# Antibody Fv variants against archaeal ribosomal protein eS17

The target, archaeal eS17, is a protein of the small ribosomal subunit. Its site combined helices rich in charged residues, a connecting loop and the C-terminal tail.

Target sequence: MGRVRPTHIKRAAEKLMDSYSDRFSDNFEKNKKNLENLINTDSKKVKNRVAGYITSTLSSKERS

Starting Fv: VH: EVQLVQSGAEVKKPGASVKVSCKASGYTNLYNLFHWVRQAPGQGLEWIGYIILRNGKTTYRRKFQGRVTMTADTSTSTVYMELSSLRSEDTAVYYCARNSVRKLRGGVLVYWGQGTLVTVSS VL: DVQVTQSPSSLSASVGDRVTITCRSSQSLLDNNGDNRLSWYLHKPGKAPQLLIYEASNRASGVPDRFSGSGSGTDFTLTISSLQPEDFATYYCQQDYSSPVTFGQGTKVEIK

This is the structural model for those sequences.
Amino acid sequence: MGRVRPTHIKRAAEKLMDSYSDRFSDNFEKNKKNLENLINTDSKKVKNRVAGYITSTLSSKERS
Amino acid sequence: EVQLVQSGAEVKKPGASVKVSCKASGYTNLYNLFHWVRQAPGQGLEWIGYIILRNGKTTYRRKFQGRVTMTADTSTSTVYMELSSLRSEDTAVYYCARNSVRKLRGGVLVYWGQGTLVTVSS
Amino acid sequence: DVQVTQSPSSLSASVGDRVTITCRSSQSLLDNNGDNRLSWYLHKPGKAPQLLIYEASNRASGVPDRFSGSGSGTDFTLTISSLQPEDFATYYCQQDYSSPVTFGQGTKVEIK
């Protein structure tokens, strides 16, 4: 049907991190806003899922 | 604690190459960026480029394009910078630096190696 | 390329003085999230550089509160409210708005 498959979200997110890794962090709202300039989709659902994947990938706990 | 440990000082002749290593210990995200920055005697800090640990993708300052090669070994969390066709003006302390993905974008240089002196003399 | 220029190139000061250093960018450093892409570093001979301020005004972890950053767009200031003996060093501003990353030429703060 018309739902976005998880592997397509992962693949898109990894491409973005590979190409624009200096633009992203563990902050979901900032990542989502950065995606507005980097992907051409009208789907809020796709954008949120890609931003969510990027955020969770970068949210590995950093030791201090 | 995150630490970046660089290889030791090098003395080279003009026209040679040098390869400096930078090993990260402590937590490392595969999407961390490792930057290289140098300081020649009496000069300021000069950015050379960065490499992404995960995929080895690089971005170099145009001045160094064609002479610099950065590589990464993800299994050891080690990055390398090789500078070829050395000139006397390449004499500098070379630093590696790494971002933190926590709240910060990749251009904020949070962790720094101790520096590696490269001396190019005839 | 985006250039950042510091003023002054050097200054002499005494312990306890208030010190200000300015950084001017050739274009706005304000990104689409409303963050200024400007950082400040401290560098002493024989030591690695140390991050002081990120995003123009946020102190990095462990940095004393006598260090503060301000400004937006093209004009930025680092302030040391009461200079301490360990603060004699060279200070650099740095932009990461666009590639290549660039540093200011440095401001050397010397003891009077």
């Amino acid at each position: 049907m018309g739902r976005v498959r998880p592997t397509h979200i992962k693949r898109a997110a990894e491409k973005l991190m590979d190409s624009y890794s200096d633009r992203f962090s563990d902050n979901f709202e900032k990542n989502k806003k950065n995606l507005e300039n980097l992907i051409n989709t009208d789907s809020k659902k796709v954008k949120n899922r890609v931003a969510g994947y990027i955020t969770s990938t970068l949210s590995s706990k950093e030791r201090s | 604690e995150v630490q970046l440990v660089q290889s030791g000082a090098e003395v080279k002749k003009p026209g040679a190459s040098v390869k400096v290593s930078c090993k990260a210990s402590g937590y490392t995200n595969l999407y961390n960026l490792f930057h290289w920055v140098r300081q020649a005697p009496g000069q300021g800090l000069e950015w050379i480029g960065y490499i992404i640990l995960r995929n080895g993708k690089t971005t170099y300052r145009r001045k160094f394009q064609g002479r610099v090669t950065m590589t990464a070994d993800t299994s050891t969390s080690t990055v390398y910078m090789e500078l070829s066709s050395l000139r006397s003006e390449d004499t500098a302390v070379y630093y590696c630096a790494r971002n933190s993905v926590r709240k910060l974008r990749g251009g904020v240089l949070v962790y720094w190696g101790q520096g590696t002196l490269v001396t190019v003399s005839s | 390329d985006v250039q950042v220029t510091q003023s002054p190139s050097s200054l002499s000061a005494s312990v306890g003085d208030r010190v200000t250093i300015t950084c001017r960018s050739s274009q706005s450093l304000l990104d689409n999230n409303g963050d200024n892409r400007l950082s400040w570093y401290l560098h002493k001979p024989g030591k690695a550089p140390q991050l002081l301020i990120y995003e123009a005004s946020n102190r990095a972890s462990g940095v004393p509160d006598r260090f503060s950053g301000s400004g937006s767009g093209t004009d930025f200031t680092l302030t040391i409210s009461s200079l301490q003996p360990e603060d004699f060093a060279t200070y650099y501003c740095q932009q990461d708005y666009s590639s290549p990353v660039t540093f200011g030429q440095g401001t050397k703060v010397e003891i009077k």

Numbering is sequential along each chain. All structures were predicted, and every outcome reflects computed scoring of the interface rather than measurement.

## Trial 1: heavy-chain V101I

Heavy-chain V101I, in CDR-H3, scored level with the starting Fv, which remained the working design. Like valine, isoleucine lay against target Leu58 and made a backbone hydrogen bond with Asp26. Its added contact with target Ser25 brought no evident benefit.

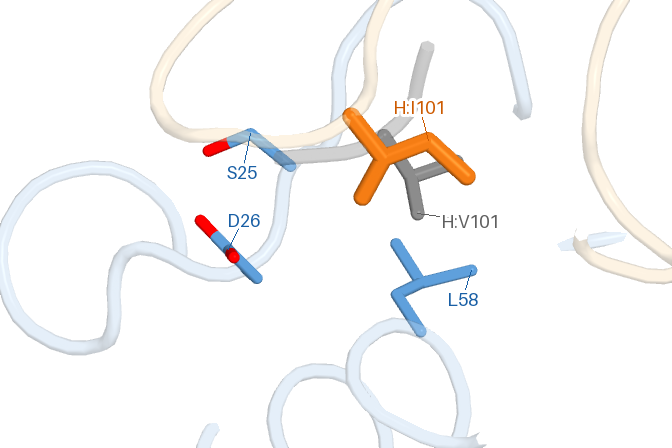
Heavy-chain V101I, with the old side chain gray, the new one orange, and target Ser25, Asp26 and Leu58 blue. These views use one predicted model apiece and draw its polar contacts as dashes; the text counts only contacts that most of the models share.

## Trial 2: heavy-chain G106H and light-chain E55G

Heavy-chain G106H with light-chain E55G ranked worse. Gly106 in CDR-H3 had shared a backbone hydrogen bond with target Asp22, while Glu55 in CDR-L2 had grazed target Lys30. The variant could not be placed reliably, leaving the cause unclear.

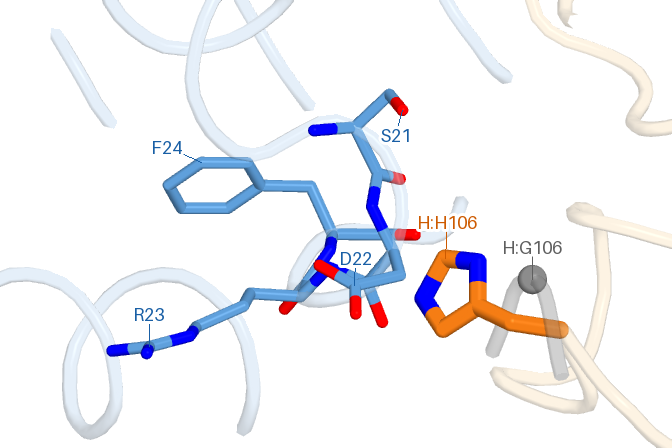
Heavy-chain G106H with target Ser21, Asp22, Arg23 and Phe24.

## Trial 3: light-chain N32I

Predicted affinity was higher with light-chain N32I, in CDR-L1, and the change was kept. Asparagine had only brushed target Lys33, Asn34 and Asn37, whereas isoleucine rested against Lys33 and Asn34. Lysine's long hydrocarbon stem may suit such a nonpolar partner. Light-chain Asn33 also gained a hydrogen bond to the target Lys30 backbone.

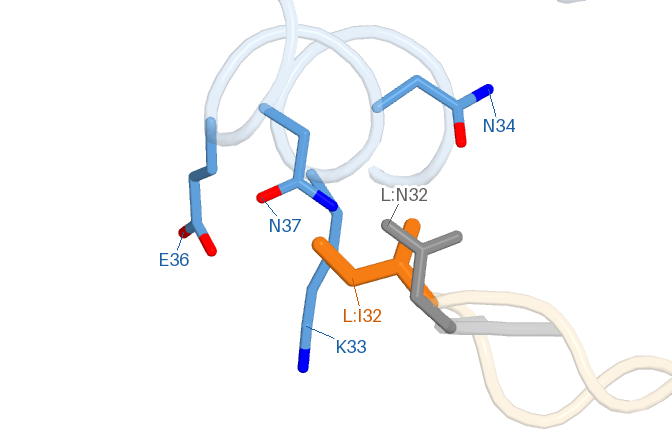
Light-chain N32I with target Lys33, Asn34 and Asn37.

## Trial 4: heavy-chain L33Y and light-chain N33G

Combining heavy-chain L33Y with light-chain N33G gave a far poorer predicted binder. Leu33 in CDR-H1 had contacted target Ser21 and Asp22, and Asn33 in CDR-L1 had hydrogen-bonded to target Asn34 and the Lys30 backbone. No dependable structure emerged, so crowding by tyrosine and loss of the asparagine amide both remained possible causes.

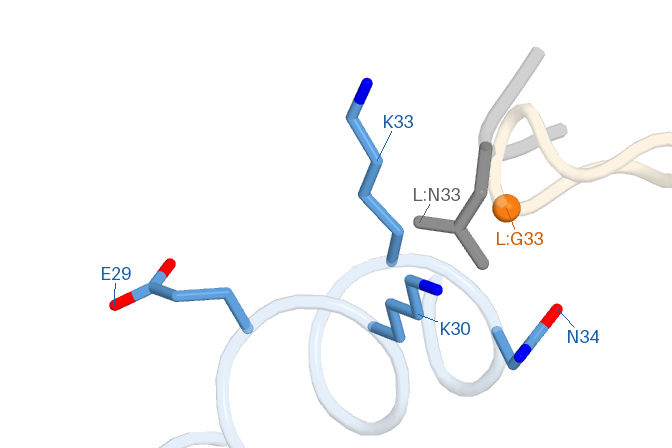
Light-chain N33G with target Lys30, Lys33 and Asn34.

## Trial 5: heavy-chain N29L and Y31W

Heavy-chain N29L and Y31W, both in CDR-H1, left the ranking about the same and were not kept. Leucine still touched target Leu58 but gave up hydrogen bonds to the backbone of Thr57, Leu58 and Ser60. Tryptophan retained tyrosine's contacts with target Met17, Thr57 and Leu58, reached Glu14 and hydrogen-bonded to Asp18. Gains and losses may have cancelled.

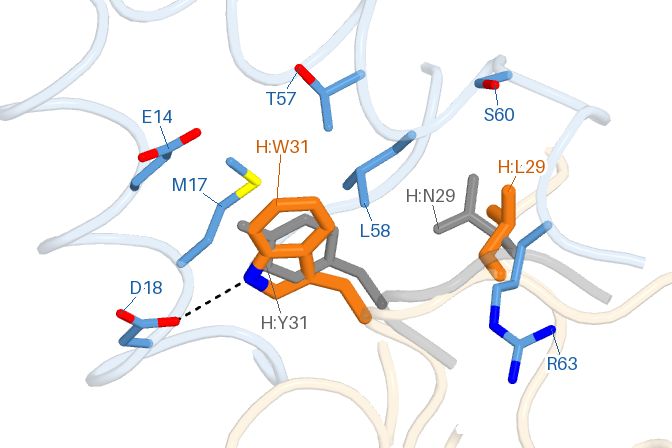
Heavy-chain Y31W and N29L with target Glu14, Met17, Asp18, Thr57 and Leu58.

## Trial 6: heavy-chain Y27V and light-chain E55Y

Heavy-chain Y27V plus light-chain E55Y scored below the working design. In CDR-H1, valine kept contact with target Lys61 but lost tyrosine's packing and hydrogen bond at Ser60. Light-chain position 55 stayed marginally in touch with target Lys30 but lost its complementary charge. Either change could have been responsible.

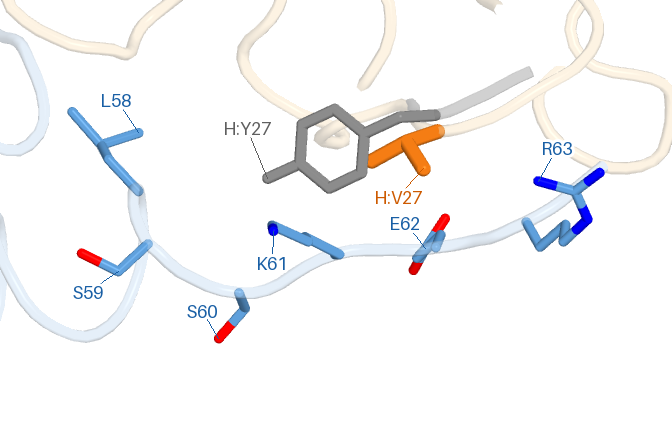
Heavy-chain Y27V with target Ser60, Lys61 and Arg63.

## Trial 7: heavy-chain Y50F

Predicted affinity was essentially unchanged by heavy-chain Y50F, which was not adopted. This CDR-H2 tyrosine had only skimmed target Ser21 and Asp22, and phenylalanine skimmed Ser21, suggesting that the hydroxyl contributed little.

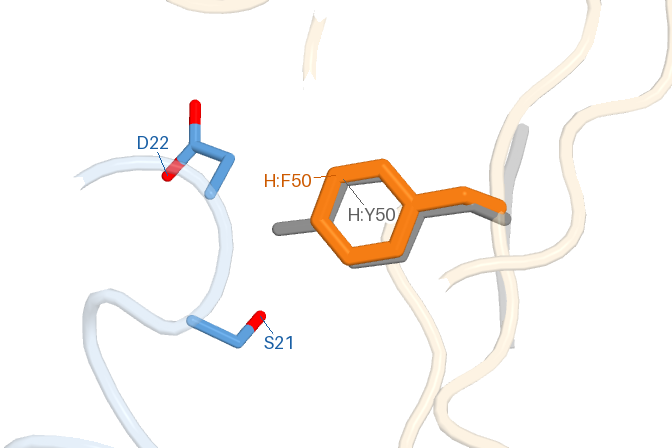
Heavy-chain Y50F with target Ser21 and Asp22.

## Trial 8: heavy-chain G26N and light-chain N33E

With heavy-chain G26N and light-chain N33E, predicted affinity was lower. Gly26 in CDR-H1 had lightly touched the target's tail, and light-chain Asn33 had bonded to target Asn34 and the Lys30 backbone. Glutamate lacks asparagine's hydrogen-bond donor, and replacing glycine restricts the backbone, but the modelled complex was too uncertain to support either explanation.

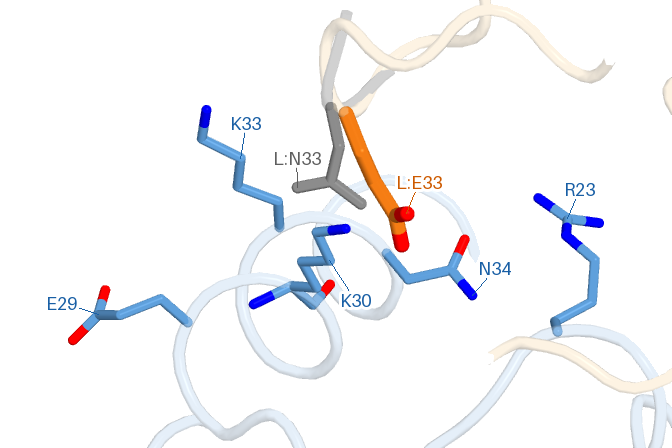
Light-chain N33E with target Lys30, Lys33 and Asn34.

## Trial 9: heavy-chain T28S and V101Y

Heavy-chain T28S and V101Y together ranked better, and both were carried forward. Serine in CDR-H1 preserved the backbone hydrogen bond with target Glu62. Tyrosine kept valine's interactions with target Asp26 and Leu58 and extended over Phe24 and Ser25, although some heavy-chain packing elsewhere on Ser21 and Leu58 was lost. The broader ring may have helped, but neither change was tested alone.

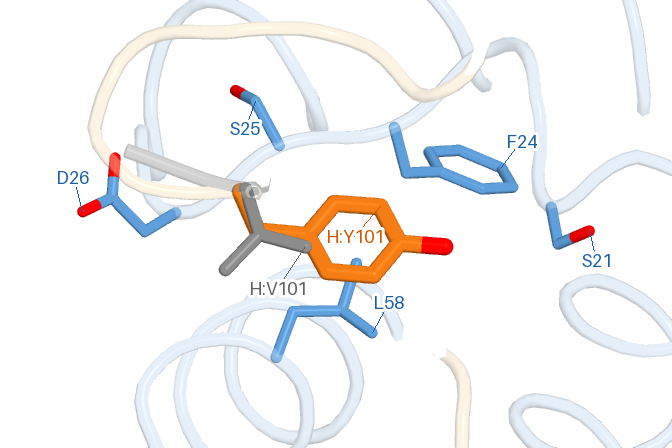
Heavy-chain V101Y with target Phe24, Ser25, Asp26 and Leu58.

## Trial 10: heavy-chain G106Y

Heavy-chain G106Y scored far below the working design, in which the glycine made only glancing contact with target Asp22 and Phe24. Tyrosine settled against Asp22, while heavy-chain Leu33 lost that contact, heavy-chain Arg105 left target Arg23, and light-chain Ile32 left target Lys33. Despite new hydrogen bonds from CDR-H2, the bulk probably shifted the interface unfavorably.

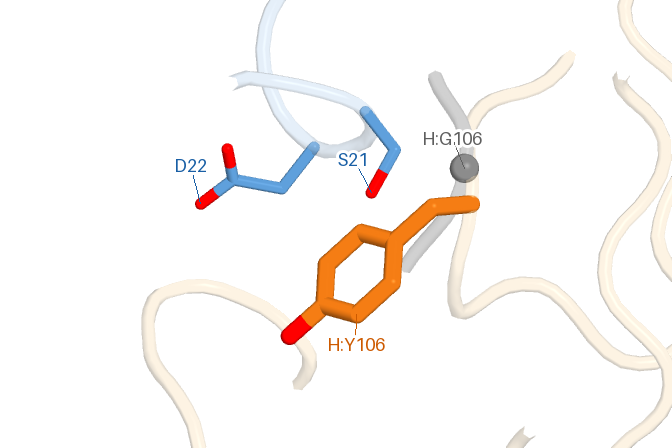
Heavy-chain G106Y with target Ser21 and Asp22.

## Trial 11: heavy-chain G107N

Heavy-chain G107N produced a better predicted binder, which became the working design. This CDR-H3 glycine had scarcely reached target Asp22, whereas asparagine hydrogen-bonded to it. Supplying a donor to the acidic residue plausibly explained the gain.

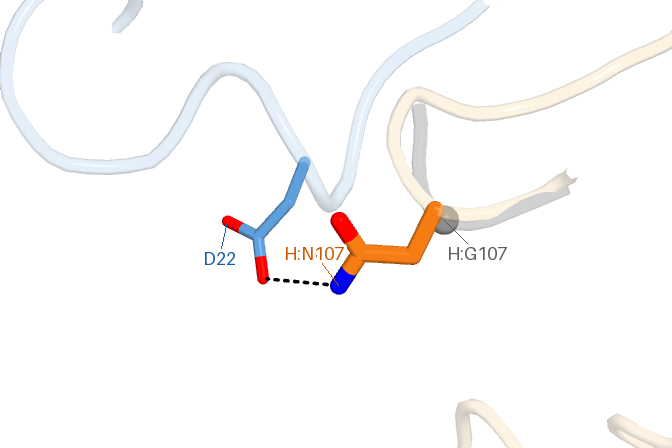
Heavy-chain G107N with target Asp22.

## Trial 12: heavy-chain S28L and light-chain N33Q

Heavy-chain S28L with light-chain N33Q ranked alongside the working design and was not retained. Leucine kept the backbone bond with target Glu62 and added contact with Ser64. Glutamine preserved the hydrogen bonds to target Lys30 and Asn34 but lost contact with Lys33, so the longer amide seemed an adequate substitute.

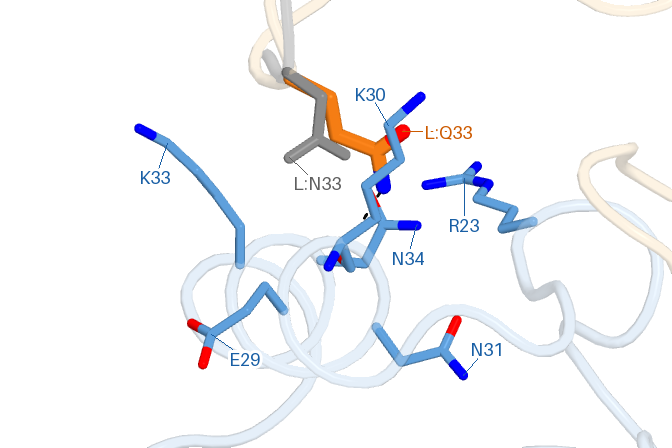
Light-chain N33Q with target Lys30, Lys33 and Asn34.

## Trial 13: heavy-chain Y101G

After heavy-chain Y101G, predicted affinity was far lower. Packing against target Phe24 and Ser25 vanished, and contact with Leu58 became slight. The backbone bond with target Asp26 passed to heavy-chain Arg102, so the missing side chain, perhaps with added loop flexibility, was the likelier cause.

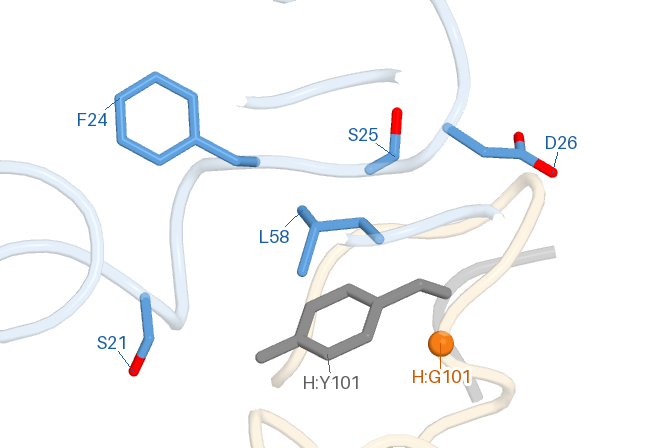
Heavy-chain Y101G with target Phe24, Ser25, Asp26 and Leu58.

## Trial 14: heavy-chain Y101F

Heavy-chain Y101F scored about the same, and tyrosine stayed. Phenylalanine no longer lay against target Phe24 but maintained the interactions with Ser25, Asp26 and Leu58. The ring therefore appeared to matter more than its hydroxyl.

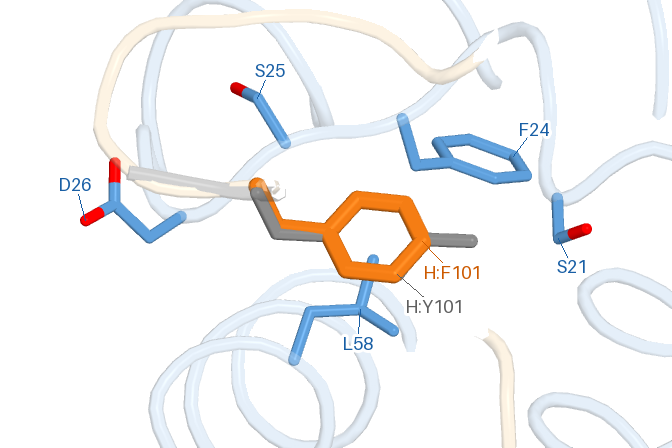
Heavy-chain Y101F with target Phe24, Ser25, Asp26 and Leu58.

## Trial 15: heavy-chain L33Q

Heavy-chain L33Q ranked far worse. Glutamine exchanged leucine's packing against target Asp22 for a hydrogen bond to Ser21. Heavy-chain Tyr101 lost target Phe24, and CDR-L1 lost interactions with target Lys30 and Lys33. Leucine's nonpolar shape may have helped to seat the surrounding loops.

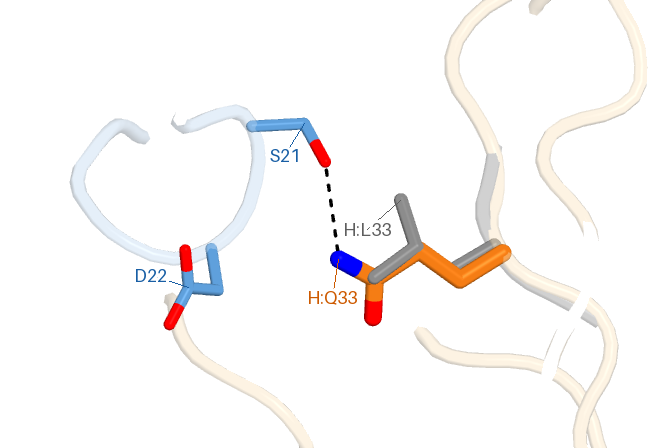
Heavy-chain L33Q with target Ser21 and Asp22.

## Trial 16: heavy-chain Y50N

Heavy-chain Y50N gave a comparable predicted binder and was not kept. Tyrosine had lightly touched target Asp22, while asparagine made no consistent contact. Heavy-chain Leu33 and Asn107 also lost their interactions with Asp22, so the contacts did not fully explain the unchanged rank.

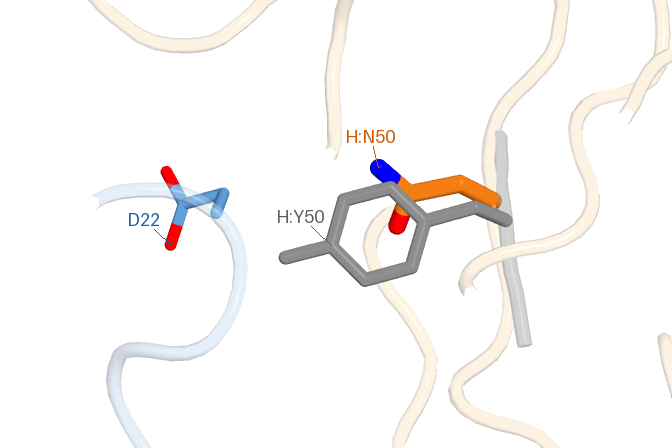
Heavy-chain Y50N with target Asp22.

## The final design

The best design carried light-chain N32I and heavy-chain T28S, V101Y and G107N. It ranked far better than the start, and its interface was predicted with moderate confidence.

Final Fv: VH: EVQLVQSGAEVKKPGASVKVSCKASGYSNLYNLFHWVRQAPGQGLEWIGYIILRNGKTTYRRKFQGRVTMTADTSTSTVYMELSSLRSEDTAVYYCARNSYRKLRGNVLVYWGQGTLVTVSS VL: DVQVTQSPSSLSASVGDRVTITCRSSQSLLDINGDNRLSWYLHKPGKAPQLLIYEASNRASGVPDRFSGSGSGTDFTLTISSLQPEDFATYYCQQDYSSPVTFGQGTKVEIK

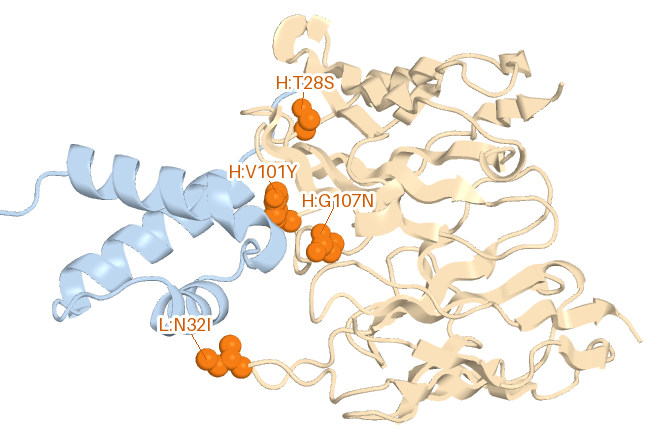
The whole final complex, with the target pale blue, the Fv pale orange and side chains differing from the start as orange spheres.

## What the target wants from a binder

In the heavy chain, the predictions favored an aromatic ring at position 101 against target Ser25 and Leu58, with a backbone bond to Asp26. Around target Asp22, they favored heavy-chain leucine at 33, glycine at 106 and a hydrogen-bonding asparagine at 107. In the light chain, they favored nonpolar isoleucine at 32 against target Lys33, and were compatible with either amide side chain at 33 bonding to target Lys30 and Asn34.

The final model also paired CDR-H1 with the target's tail, heavy-chain Arg54 with target Glu14 and Asp18, and light-chain Asp35 and Glu55 with target Lys30, though no trial isolated these interactions. Heavy-chain position 50 was tolerant.

The predictions argued most clearly against glycine at heavy-chain 101, a bulky ring at 106 and glutamine at 33. Replacements of heavy-chain Gly26, Tyr27 or light-chain Glu55, and loss of the light-chain 33 amide, ranked worse but were tested only in pairs, so those cautions are weaker.